The target is bacterial holo-[acyl-carrier-protein] synthase.

Target sequence: MSLHGIGVDIVDIARIQRLLDRHGERFLARCFRPGELGSAADGRDRFGLAARVAGRWAVKEACLKAMGGDLRGIPYADIEVSREQGAGPSVTLHGRAAAAHADRGGGRILASLSHERRAAVGMVVIEG

Starting nanobody, numbered sequentially along the chain: EVQLVESGGGLVQAGGSLRLSCVASGITLRNRLNAWYRQPPGNERDWVATIFSKVKMYADSVKGRFTVSRDNAKNTLYLQMNSLEPEDTATYYCWDDRFQIWGQGTLVTVSS

Predicted starting complex, target first:
Amino acid sequence: MSLHGIGVDIVDIARIQRLLDRHGERFLARCFRPGELGSAADGRDRFGLAARVAGRWAVKEACLKAMGGDLRGIPYADIEVSREQGAGPSVTLHGRAAAAHADRGGGRILASLSHERRAAVGMVVIEG
Amino acid sequence: EVQLVESGGGLVQAGGSLRLSCVASGITLRNRLNAWYRQPPGNERDWVATIFSKVKMYADSVKGRFTVSRDNAKNTLYLQMNSLEPEDTATYYCWDDRFQIWGQGTLVTVSS
Repeated sequence: MSLHGIGVDIVDIARIQRLLDRHGERFLARCFRPGELGSAADGRDRFGLAARVAGRWAVKEACLKAMGGDLRGIPYADIEVSREQGAGPSVTLHGRAAAAHADRGGGRILASLSHERRAAVGMVVIEG
Repeated sequence: EVQLVESGGGLVQAGGSLRLSCVASGITLRNRLNAWYRQPPGNERDWVATIFSKVKMYADSVKGRFTVSRDNAKNTLYLQMNSLEPEDTATYYCWDDRFQIWGQGTLVTVSS
């Protein structure tokens, strides 16, 4: 086993909340796949959504960094982050992200995320 | 001191192009939430474009004609304006989300 890449990203949840308040529909439609954030915010309040968005965003950014950084033209929606209750996040690559990953040799993508009241952290490791 | 300074405005004929710059000091623009707004004469300030990380969003009235970008090495936010129309005449402002601050603006006048 060898390490092909590693990435980490820290995201301010308050900044995500302000982004959602101003550009929520545009931002989510552009950067997330349908269903990626789970059931809609079913009256659960905005704290839950902002934290979920921030965590998945941090993993998407970490994944891009792990793949070698400036991978221009890769939509964030191509890096799908899912999370089952009680389990760590999973990354599924689509489209250009999947192609870029394959071109670099592929490999298993492992992810983790954590967040507190103010920040979310995402980490991605790519095995050779 | 945190400052945003816009430049690059001026008089341009309809159909022309112009690039606005917003130089930041006291903060680093990399990966921040920044925006361009404009205030037409006698009207309220309208949203034009927002950049967050590598994500760019535009008002419908400028989509396809304007492009927002950021040069991290120069700590500068740009607005490339193409196919300008007289209704684009306005004072253009740069904005930073974290500090909730504006620049002093740069005037763009598009003549027919």

Nothing here is measured in the lab: every structure and outcome is a computed prediction.

Binding affinity following V55K is predicted to be far lower than for the starting design, our first template. The binder's Val55, in CDR2, sits against the target's Phe27, Cys31, Trp57 and Tyr76. Burying a charged lysine in so hydrophobic a patch is probably costly, and the variant finds no reliable pose.

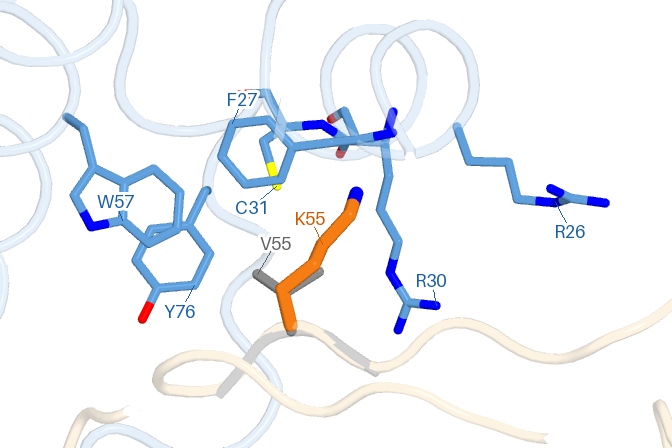
V55K laid onto the earlier pose near target Phe27, Cys31, Trp57 and Tyr76, with the old side chain gray, the new one orange and target residues blue. In every panel, a dashed line is a polar contact in that particular model; the text goes by what most predictions agree on, which may be fewer bonds.

For D97E, the prediction is severely impaired binding. Asp97, in the binder's CDR3, rests against the target's Arg18 and forms a salt bridge with it. Glutamate keeps the charge but adds a methylene, and the complex can no longer be placed with confidence. This suggests that reach matters here as well as charge.

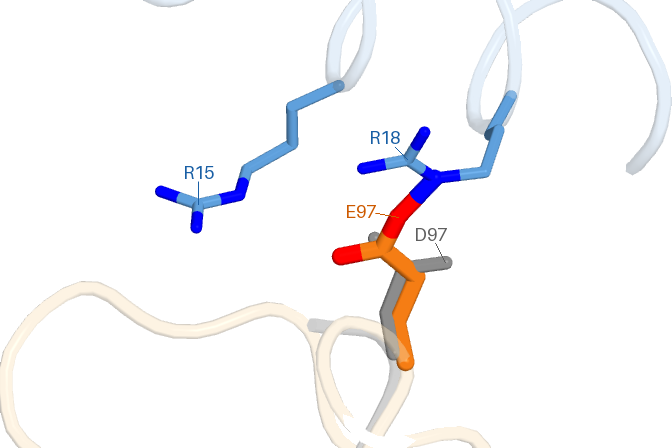
D97E beside target Arg15 and Arg18.

Following K54R, V55L and K56T together, the target is expected to be bound better than by the template. In this stretch of CDR2, Arg54 keeps lysine's contact with the target's Tyr76, adds a backbone hydrogen bond to it and reaches Leu64. Leu55 stays in the hydrophobic patch, trading Tyr76 for Arg30. Thr56 retains the hydrogen bond to Arg30, which uses the binder's backbone.

Elsewhere, the binder's Tyr58 gains a backbone hydrogen bond to target Arg26, while its Thr50 loses packing against His23 and its Phe52 against Ile16 and Phe27. No single substitution can take the credit, and all three enter the template.

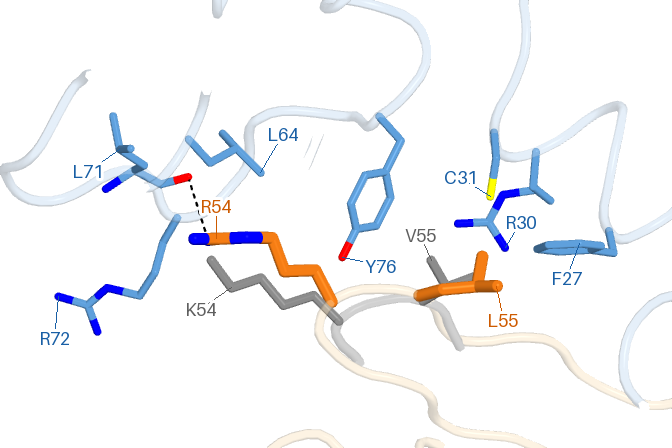
V55L and K54R among target Phe27, Arg30, Cys31, Leu64, Leu71 and Tyr76.

Versus the template, the M57F variant is predicted to be the weaker binder. Both side chains at this CDR2 position lie against the target's His23, Arg26 and Phe27, but the rigid ring seems to shift its neighbors. The binder's Thr50 and Phe52 recover some packing, while Arg54 loses its hydrogen bond to target Tyr76 and Leu55 its contact with Arg30. Flexible methionine stays.

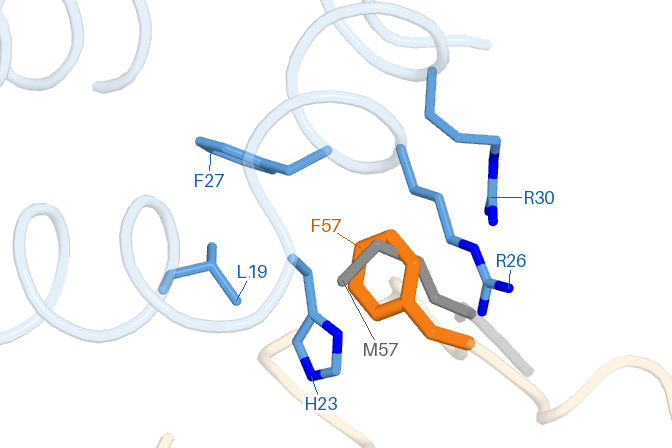
M57F beside target His23, Arg26 and Phe27.

The modelled effect of combining F52Y, Y58F and D97N is to reduce binding sharply. In CDR2, Tyr52 touches the target's Arg15, Leu19 and Trp57 just as phenylalanine does, and Phe58 keeps the backbone bond to Arg26. Asn97 still contacts Arg18, but a neutral hydrogen bond replaces the salt bridge. The lost charge is a plausible cause, though this variant cannot separate the three substitutions. None is kept.

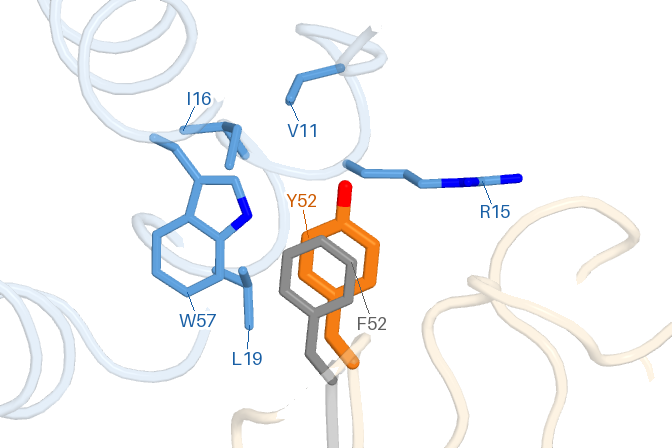
F52Y near target Arg15, Leu19 and Trp57.

For predicted binding, L33V is beneficial. This CDR1 residue lies against the target's Arg15 and Leu19 both before and after, so the contacts do not explain the gain. The shorter, branched valine may simply fit more comfortably. It joins the template.

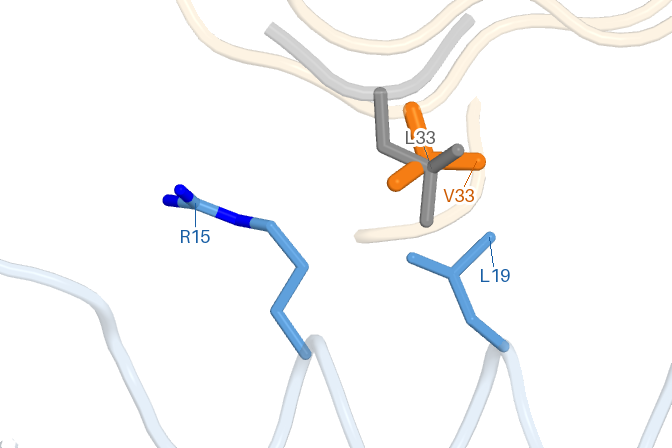
L33V beside target Arg15 and Leu19.

Computed affinity following R54K turns out lower. Lysine preserves the packing and backbone hydrogen bond with the target's Tyr76 but loses Leu64. Since both residues are positive, arginine's advantage probably lies in its longer reach and broad, flat tip. The template keeps Arg54.

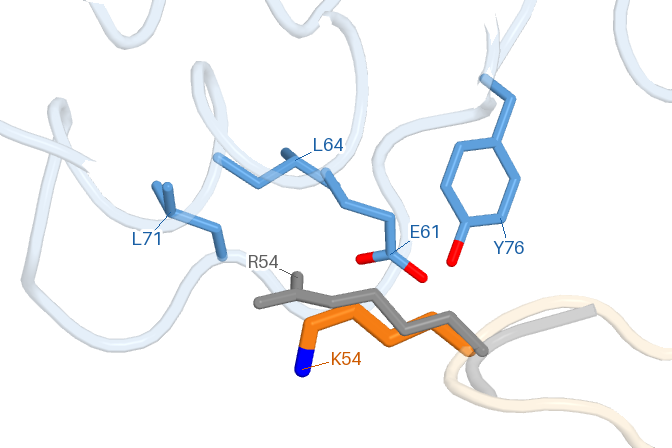
R54K near target Leu64, Leu71 and Tyr76.

The prediction for S53R is essentially unaltered binding. Ser53, in the binder's CDR2, hydrogen-bonds to the target's Glu61 and Tyr76. Arginine instead forms salt bridges with Asp9 and Glu61 and bonds to the backbone of Ile10, but also approaches the positive Arg15. That repulsion and the lost Tyr76 bond may cancel the gains, so new salt bridges need not mean progress. Serine remains.

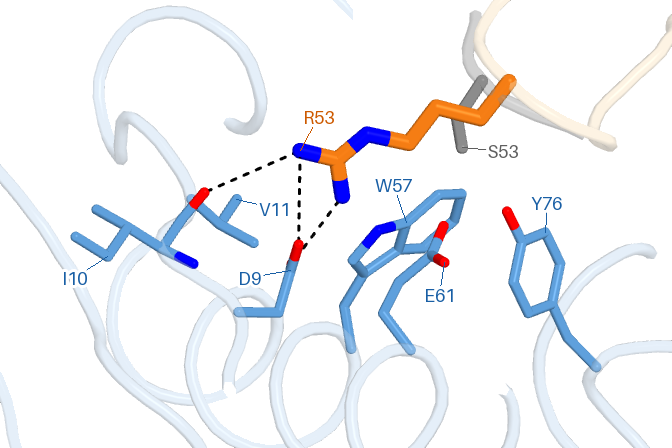
S53R among target Asp9, Ile10, Glu61 and Tyr76.

Following Y58Q, the target is expected to be bound about as well as by the template. The binder's hydrogen bond to target Arg26 comes from the backbone at this position, and glutamine supplies it just as tyrosine does. The ring appears to contribute little, but with nothing gained, Tyr58 stays.

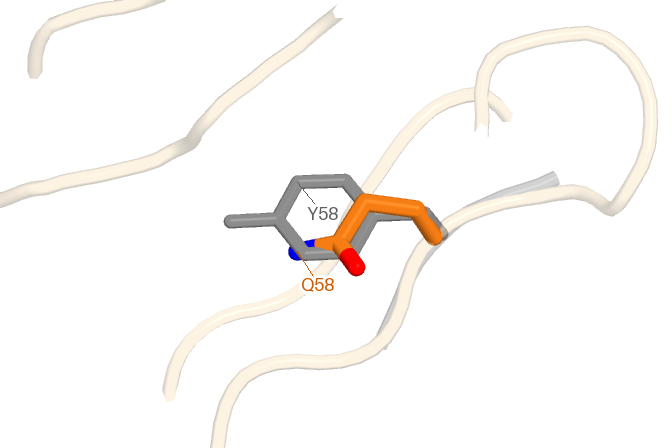
Y58Q, with no target residue close enough to be drawn.

Versus the template, the variant carrying F52Y, R54K and D97E is predicted to be a much weaker binder. The nanobody adopts a different pose. Tyr52 leaves the target's Arg15, Leu19 and Trp57 for Val8, Ile10 and Val121; Lys54 only grazes Glu116, and Glu97 has no stable partner. R54K and D97E are each unfavorable alone, so this rejected variant says little about tyrosine.

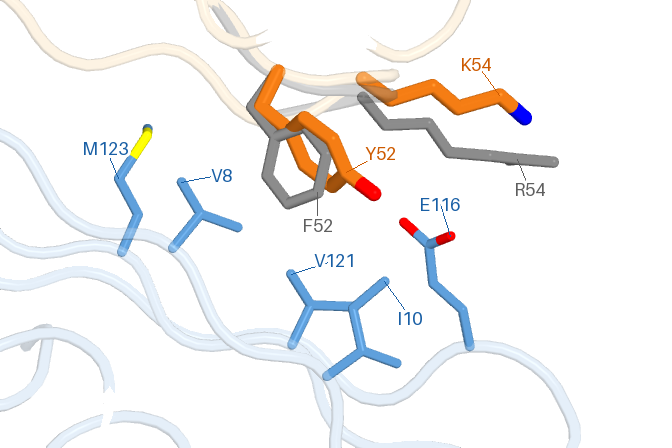
F52Y and R54K, with the old binder laid onto the new pose, near target Val8, Ile10, Glu116 and Val121.

What F52Y alone does to modelled binding is improve it. The ring keeps its place against the target's Arg15, Leu19 and Trp57, and tyrosine adds hydrogen bonds to Arg15 and Trp57. Its hydroxyl apparently finds polar partners without sacrificing packing. Tyr52 enters the template, showing that a useful substitution can hide in an unfavorable combination.

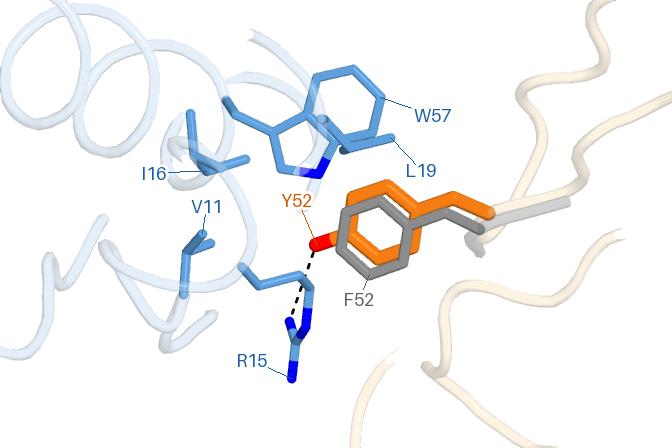
F52Y among target Val11, Arg15, Ile16, Leu19 and Trp57.

W95N is predicted to be very harmful to binding. Trp95, in the binder's CDR3, lies against the target's Arg22, and a broad aromatic face generally suits an arginine. The small asparagine makes no lasting contact. The binder's Tyr52 also loses its hydrogen bond to target Arg15, and Asp97 its packing against Arg18. Binder Asn31 gains a backbone bond to Arg15, but neighboring Arg32 brings a like charge close to that same residue. Tryptophan is retained.

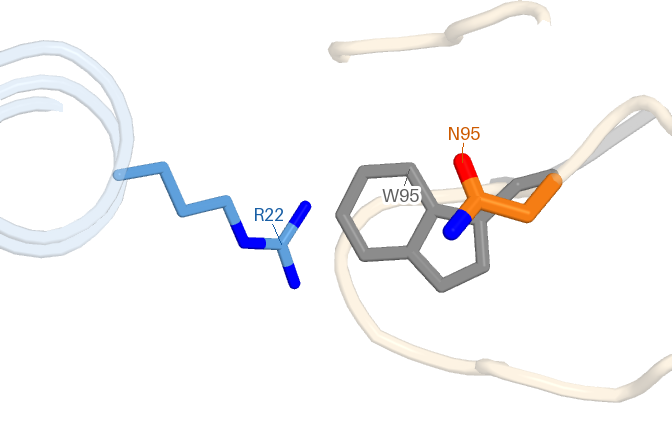
W95N beside target Arg22.

Predicted affinity following N31G, R54K and D97E is far lower. In the template, Asn31 of CDR1 merely brushes the target's Arg15. Arg54 by now contacts Leu64, Leu71 and Tyr76, with hydrogen bonds to the last two, and Asp97 forms salt bridges with both Arg18 and Arg22. The variant shifts to another pose, where none of the three new residues holds a contact. R54K and D97E could account for this, leaving glycine's effect unknown. The template is unchanged.

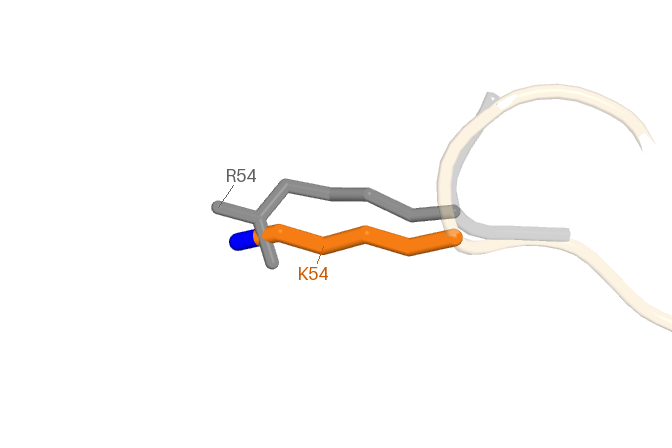
R54K, with the old binder laid onto the new pose and no target residue close enough to be drawn.

For Y52N, the computed result is greatly impaired binding, with no dependable pose. Asparagine can form hydrogen bonds, but it is probably too short to replace tyrosine's bonds to the target's Arg15 and Trp57, and it has no ring to set against Leu19. Polarity alone seems insufficient.

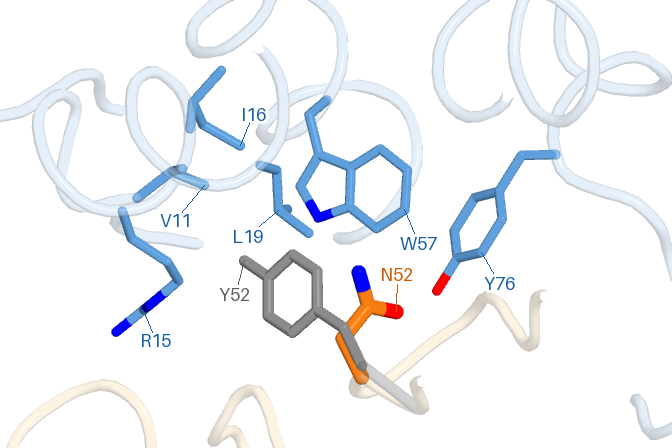
Y52N laid onto the earlier pose near target Arg15, Leu19 and Trp57.

Following Y52I, the target is expected to be bound worse than by the template. Isoleucine still touches the target's Trp57 but loses both hydrogen bonds and the packing against Arg15 and Leu19. A backbone bond gained between binder Asn31 and target Arg15 does not compensate. The drop is milder than with asparagine, suggesting that hydrophobic bulk does part of the job. Tyr52 stays.

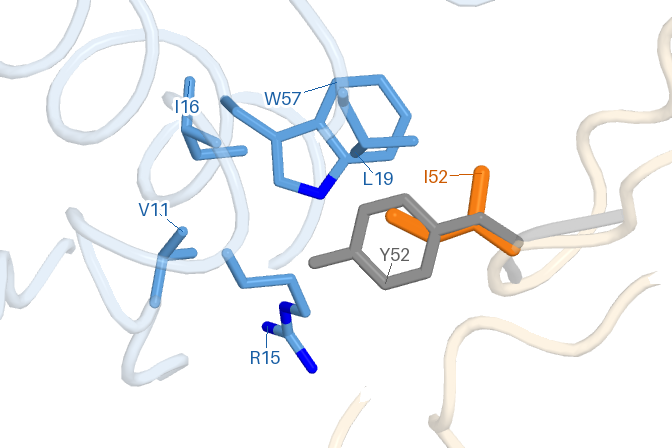
Y52I near target Arg15, Leu19 and Trp57.

Versus the template, the M57N variant is predicted to be by far the weaker binder, and it yields no credible pose. Methionine lies along the target's His23, Arg26 and Phe27, a surface that short, polar asparagine probably cannot cover. Taken with M57F, this points to a need for nonpolar length with flexibility.

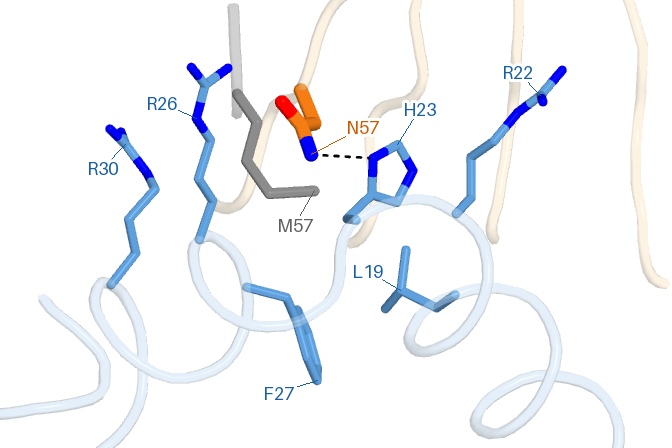
M57N laid out beside target His23, Arg26 and Phe27.

The best design overall carries L33V, F52Y, K54R, V55L and K56T. It has a confidently modelled interface and is predicted to bind far better than the starting nanobody.

Final sequence: EVQLVESGGGLVQAGGSLRLSCVASGITLRNRVNAWYRQPPGNERDWVATIYSRLTMYADSVKGRFTVSRDNAKNTLYLQMNSLEPEDTATYYCWDDRFQIWGQGTLVTVSS

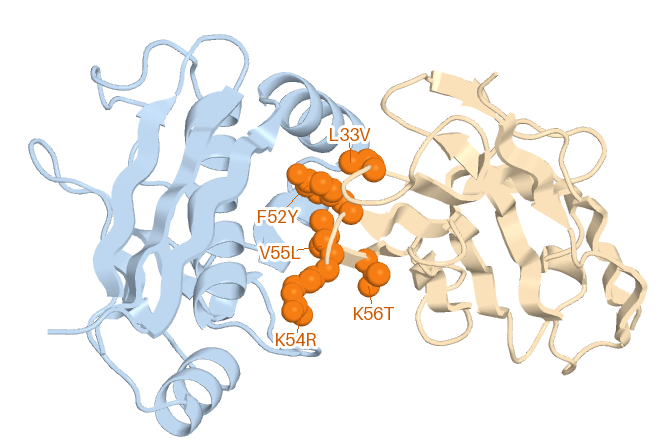
The final complex, with the target pale blue, the binder pale orange and side chains that differ from the start as orange spheres.

The predictions favor a binder that covers this mostly helical surface with CDR2. Position 52 does best with tyrosine, which both packs and hydrogen-bonds at the target's Arg15 and Trp57. Position 54 prefers arginine reaching Leu64, Leu71 and Tyr76. Position 55 suits an aliphatic residue against Phe27, Cys31 and Trp57, and position 57 a flexible methionine along His23, Arg26 and Phe27. In CDR1, valine is favored over leucine at 33.

In CDR3, the predictions favor Trp95 against the target's Arg22 and a short acid, Asp97, pairing with Arg18 and Arg22. Binder positions 56 and 58 bond through their backbones, and both 53 and 58 tolerate the one replacement tried alone. The framework's Trp47 and Asp60, along with Thr50 in CDR2, contact the target's His23 or Arg26 but remain untested. The changes to avoid are lysine at 54 or 55, asparagine at 52, 57 or 95, isoleucine at 52, phenylalanine at 57 and the longer glutamate at 97.